# A minibinder against a Rothia cupin

A loop phenylalanine marks one side of this site on the cupin domain-containing protein from Rothia, and a patch rich in prolines marks the other. Every structure and binding outcome described here is a computational prediction, and none has been measured.

Target sequence: MTDSLFPLGKPAPAGSFTGQAYMHPLAPSKELQSLAVTFEAEARTNWHTHDVGQLIVVTSGTCVYQLEGEEPKLLAPGEAFFFEPGINHWHGATSDGPMTHIAVTPFNDKGEFVNWGEPVDNATFKS

Starting binder, 66 residues: MTVDEELEELFKDGNGTVDELEAIIKKHLPEQEDFHEFSSYFMAEKGGKNPFAGRVMFELYKRLIR

On binder helix 3, H36 rests against target P28, S40 against P25 and E45 against P13, while Y41 lies along target K10, M23 and P25. On helix 4, F58 meets target F107, the loop phenylalanine, and R55, Y61 and K62 reach target K110, S29 and K30, respectively. All swaps are in the binder, and each is made on the working design, the highest-ranked sequence so far.

## Helices 3 and 4 against the target loops

The first design combines Q32F with H36N and ranks lower than the start. Binder Q32 has no stable partner, whereas H36 leans on target P28. A smaller asparagine may cover that proline less well, but the variant's placement is uncertain and either swap could be responsible.

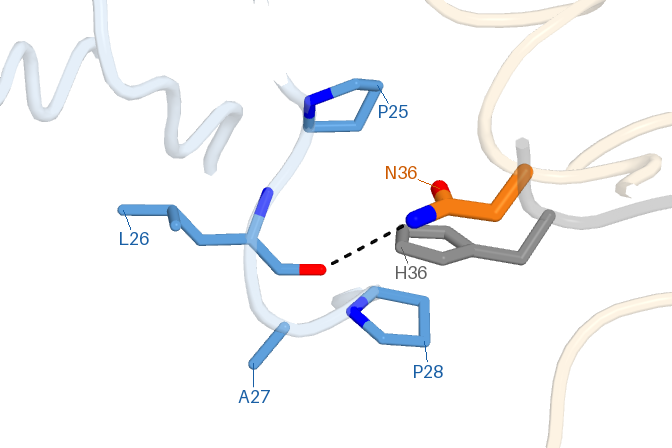
H36N beside target P25, L26, A27 and P28, with the old side chain gray, the new one orange and target residues blue. The close-ups each come from a single predicted structure, whose polar contacts are dashed; the text follows the consensus of the predictions, so the two can differ.

With F58Q and Y61E, the binder is predicted to bind much more weakly. Before the swaps, F58 sits against target F107, K110 and G111, and Y61 hydrogen-bonds to the backbone of target S29. Afterward no reliable binding mode emerges, plausibly because helix 4 has traded so much aromatic surface for polar groups.

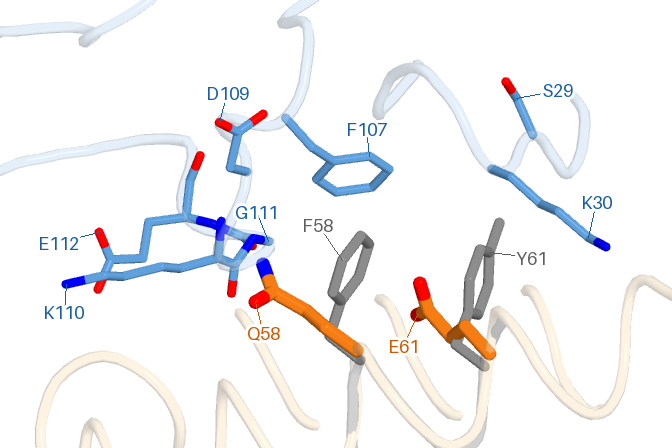
F58Q and Y61E, overlaid on the earlier pose, near target S29, F107, K110 and G111.

G48Q outperforms the start in silico. The glycine on helix 3 makes no lasting contact, while glutamine reaches far enough to graze target F113, V114 and W116. Binder H36 also picks up target P25. Extending the interface toward this hydrophobic patch may explain the gain, although the touch is light. G48Q is carried forward in the working design.

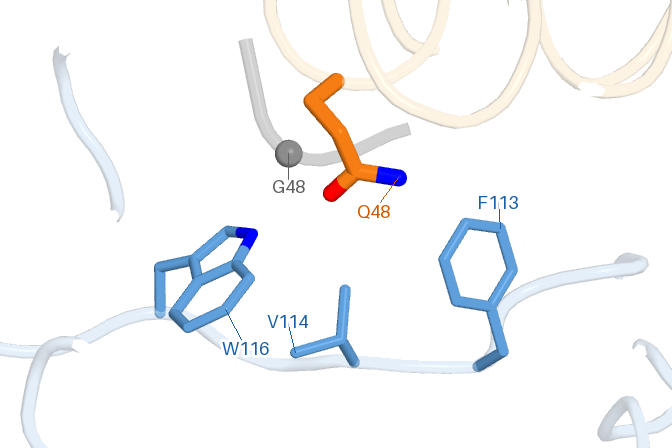
G48Q with target F113, V114 and W116.

Pairing S40D with F58D ranks far below the working design. Binder S40 faces target P25 and F58 faces the F107 loop, and with aspartates at both positions the binder cannot be placed with confidence. Carboxylates are costly to strip of water, which probably makes them poor partners for these nonpolar rings.

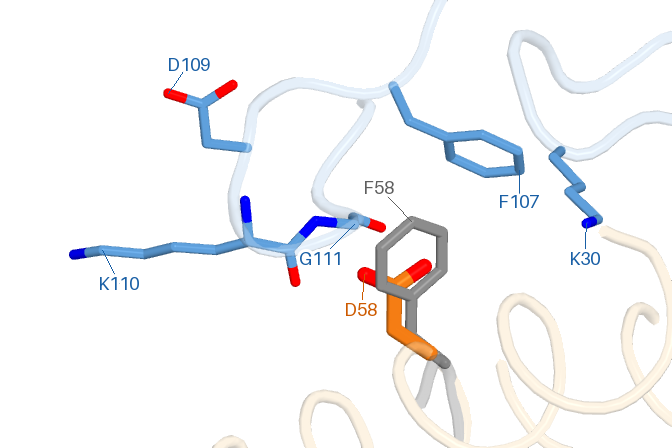
F58D, overlaid on the earlier pose, near target F107, D109, K110 and G111.

A44Y together with I65D is predicted to weaken binding greatly. The small A44 only brushes target P13, M23 and F113, and I65, in the binder's terminal loop, covers target P28. The variant has no dependable pose. Crowding by tyrosine and a charge beside the proline are both possible causes.

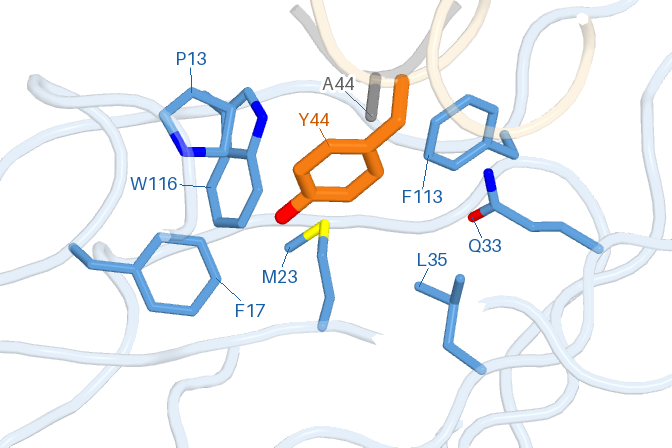
A44Y among target P13, M23, L35, F113 and W116.

The design carrying H36F and A44S underperforms by a wide margin in silico. H36 lies across target P25 and P28, and phenylalanine keeps a ring there but drops the polar nitrogens. Serine adds a hydroxyl near the nonpolar target P13, M23 and F113. Either could be a mismatch, and the predicted complex is too uncertain to say which.

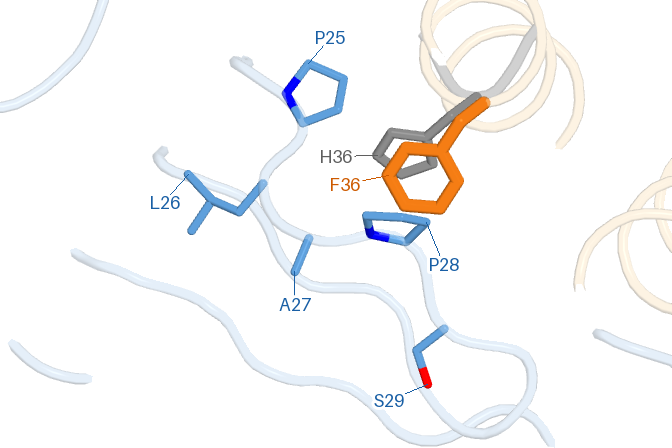
H36F, overlaid on the earlier pose, along target P25 to S29.

## The K10 and P25 surface and the F107 loop

Y41F on its own is predicted to bind more weakly. Phenylalanine stays against target K10, M23 and P25 but gives up the tyrosine's hydrogen bonds to the K10 and M23 backbone. A salt bridge appears between binder E37 and target K10, apparently without making up for the missing hydroxyl.

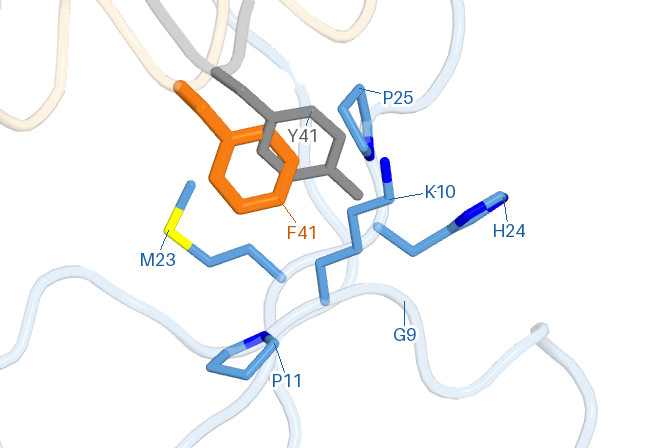
Y41F with target K10, M23 and P25.

Swapping in M43F and F58W leaves the ranking about level, and neither is kept. Tryptophan meets target F107, K110 and G111 as phenylalanine does. Binder F43 sits more fully on target F113 than methionine, while H36 loses target P25. The loop seems able to accept a larger aromatic ring, though the two swaps could be offsetting each other.

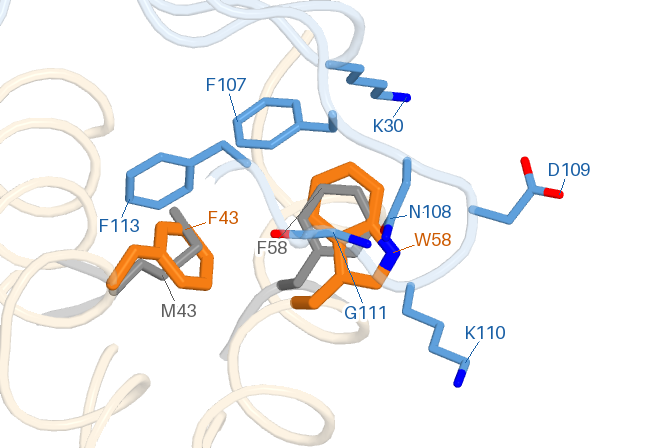
F58W and M43F beside target F107, K110, G111 and F113.

The single swap F58N ranks far lower. It removes the ring that lies against target F107, K110 and G111, and no convincing complex is predicted. Since nothing else changes, the loss belongs to position 58. A short polar amide probably cannot supply the broad surface that this loop rests on.

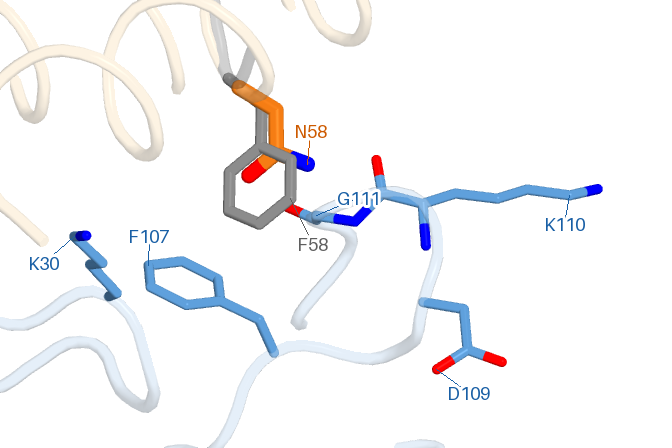
F58N, overlaid on the earlier pose, near target F107, K110 and G111.

Predicted binding is much weaker with H36I and Y41Q. Isoleucine still covers target P25 and P28, but Q41 touches target P13 in place of K10, M23 and P25, and the tyrosine's hydrogen bonds are gone. The binder shifts, pulling S40 off target P25. Binder D34 and E37 form salt bridges with target K10, which appear to be a poor substitute for the original fit.

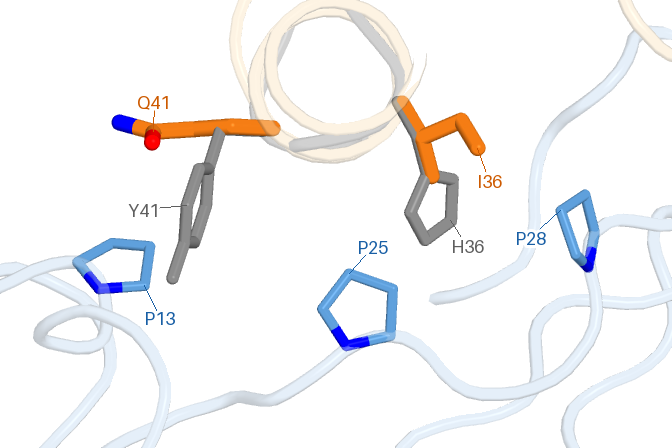
Y41Q and H36I near target P13, P25 and P28, with the old binder overlaid on the new pose.

Q32Y plus Y41Q also underperforms heavily in silico, this time without a trustworthy pose. Binder Q32 has no regular contact to lose, whereas Y41 supplies both a ring and hydrogen bonds. Both designs containing Q41 fare badly, which suggests that the ring matters, although neither tests that swap alone.

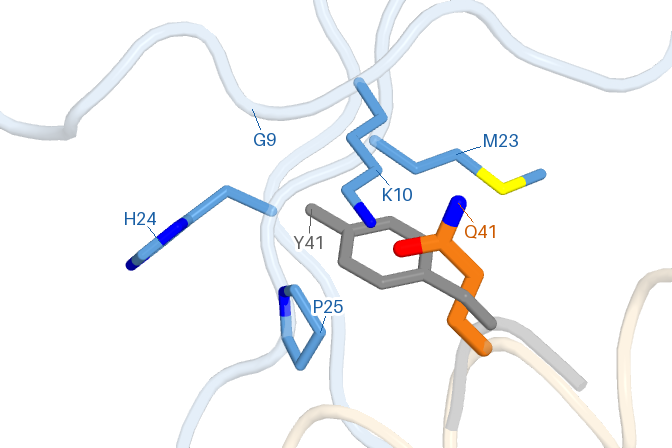
Y41Q, overlaid on the earlier pose, near target K10, M23 and P25.

Y61M makes little difference to predicted binding and is not kept. Methionine gives up the hydrogen bond to target S29 and settles against target F107. Elsewhere, binder S40 gains a backbone hydrogen bond with target Q33, M43 meets target G111 and Q48 meets target V114, while H36 and I65 lose target P25 and P28, respectively. The gains and losses may roughly cancel.

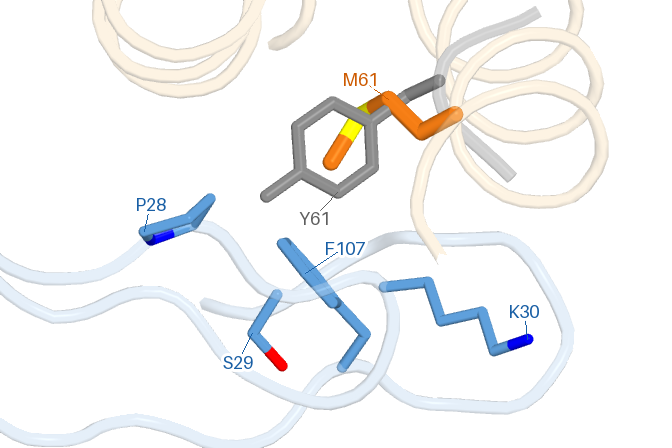
Y61M with target P28, S29, K30 and F107.

Combining Y41F with Y61R is predicted to strengthen binding. F41 keeps its place on target K10, M23 and P25 without the hydrogen bonds, and R61 only skims target S29 and F107. Binder H36 gains a hydrogen bond to the target L26 backbone, E37 a salt bridge with target K10, and M43 a contact with target F107. Because Y41F alone ranks lower, Y61R makes the difference in this background, perhaps by letting the helices settle differently, since its own contacts explain little. Both swaps join G48Q in the working design.

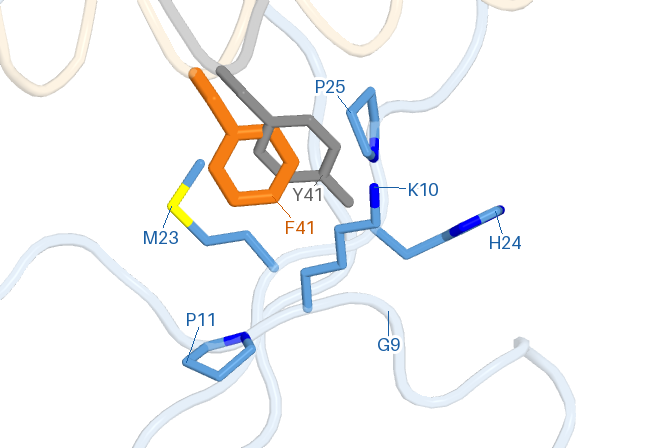
Y41F beside target K10, P11, M23 and P25.

A44Y with F58R ranks far below this new working design. Tyrosine reaches target M23, Q33, L35, F113 and W116, and binder M43 and Q48 gain target F113 and W116, respectively. Arginine keeps target F107 and G111 but loses K110. The added contacts do not explain the drop, which may reflect a positive charge near that lysine or strain from the bulky tyrosine.

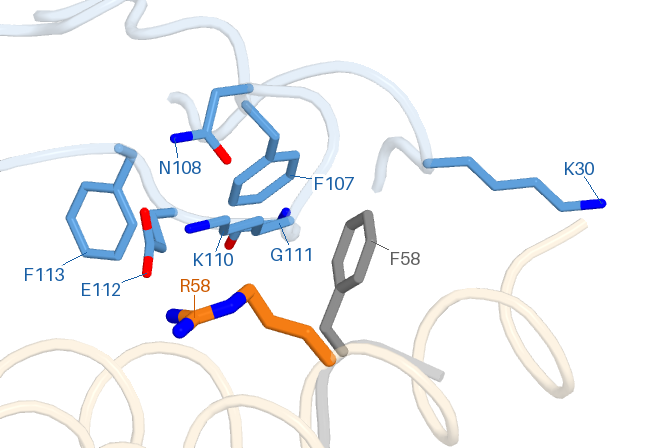
F58R with target K30, F107, K110 and G111.

E37G alone is predicted to bind far more weakly. The glutamate lies against target K10 and pairs with its charge, and without it the binder's position is unresolved. Glycine both removes the salt bridge and tends to destabilize helices, so either effect may contribute.

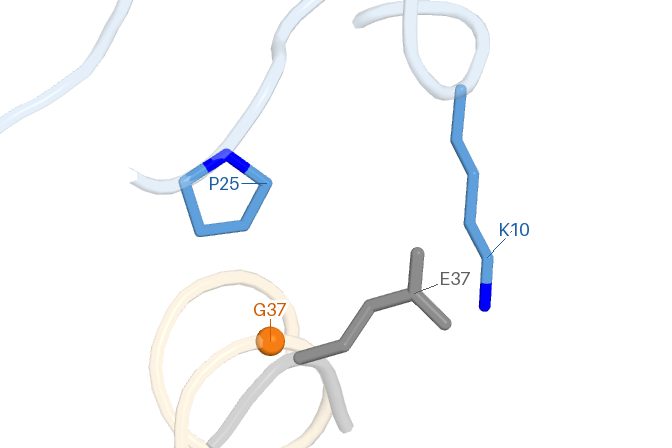
E37G with target K10 and P25.

## The F107 loop and the stretch from P25 to K30

A design with F58V and K62S falls far down the ranking and yields no well-defined complex. Binder K62 makes only glancing contact with target K30, while F58 is seated on the F107 loop. Valine is hydrophobic but probably too short to replace the ring, though a cost from K62S cannot be excluded.

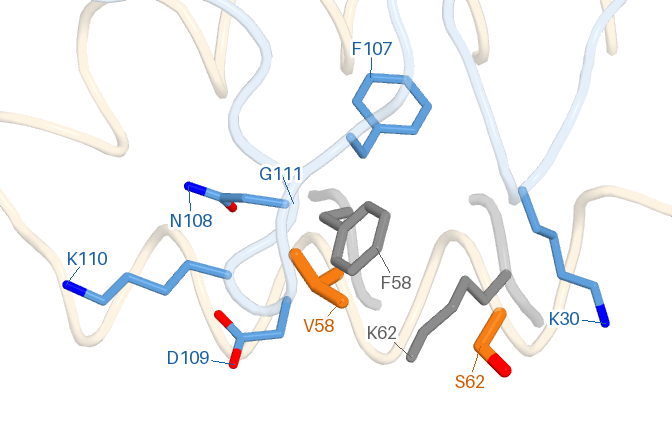
F58V and K62S near target K30, F107, K110 and G111.

M43V and K62L together strongly underperform in silico. Binder M43 reaches target F107, K62 lies at the fringe of target K30, and the variant cannot be positioned reliably. Valine has less reach than methionine and suits a helix less well. This design and the previous one both remove K62, however, so the lysine could matter more than its contact suggests.

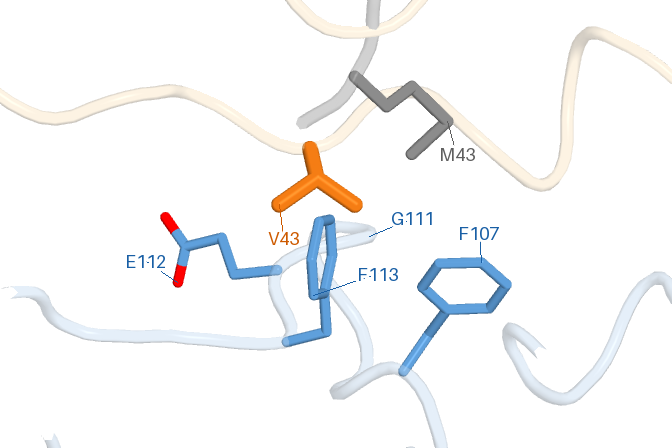
M43V, overlaid on the earlier pose, near target F107, G111 and F113.

H36Y is predicted to weaken binding. Tyrosine keeps target P25 and P28 and adds A27, but its hydrogen bond goes to the backbone of A27, where histidine's goes to L26. The more compact histidine may simply match this stretch of target backbone better.

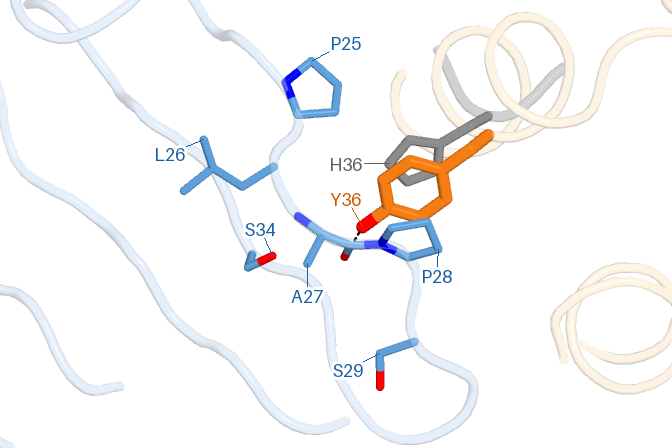
H36Y with target P25, L26, A27 and P28.

With S40V and F58Y, the binder is predicted to bind more tightly. Valine offers target P25 a more hydrophobic partner, and tyrosine keeps a ring against target F107, K110 and G111. Binder M43 gains target F113, A44 gains target P13, and R61 hydrogen-bonds to the target S29 backbone, while H36 loses target P25. Neither swap is tested alone, and both are carried forward.

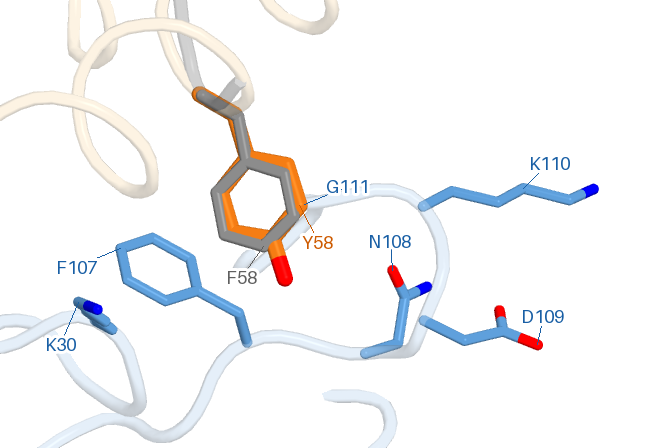
F58Y beside target K30, F107, K110 and G111.

## The whole interface

The best design carries S40V, Y41F, G48Q, F58Y and Y61R. It ranks far higher than the start, and its interface is predicted with confidence.

Final sequence: MTVDEELEELFKDGNGTVDELEAIIKKHLPEQEDFHEFSVFFMAEKGQKNPFAGRVMYELRKRLIR

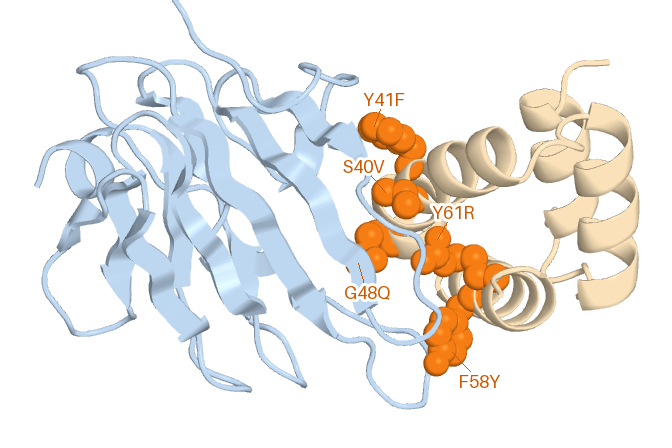
The final complex, with the target pale blue, the binder pale orange and the side chains that differ from the start as orange spheres.

The predictions favor an aromatic ring on each side of the site. Binder position 58 faces target F107, K110 and G111, where phenylalanine, tyrosine and tryptophan all appear in competitive designs. Position 41 covers target K10, M23 and P25. Tyrosine is preferred there while the binder has Y61, and phenylalanine does well in combination with R61.

Around these rings, the favored binder has glutamate at 37 to pair with target K10 and histidine at 36 to meet the target L26 backbone and P28. It has glutamine rather than glycine at 48, although that residue makes no firm contact in the final complex. With less direct support, it keeps compact side chains at 40 and 44 against target P25 and P13, methionine at 43 against target F107 and F113, and isoleucine at 65 over target P28.

The predictions argue against non-aromatic residues at 58, glutamine at 41, glycine at 37 and replacing H36. Designs with tyrosine at 44 or aspartate facing the target's prolines also rank far lower, though always alongside another swap. Extra contacts elsewhere do not rescue predicted binding in the designs that give up either aromatic ring.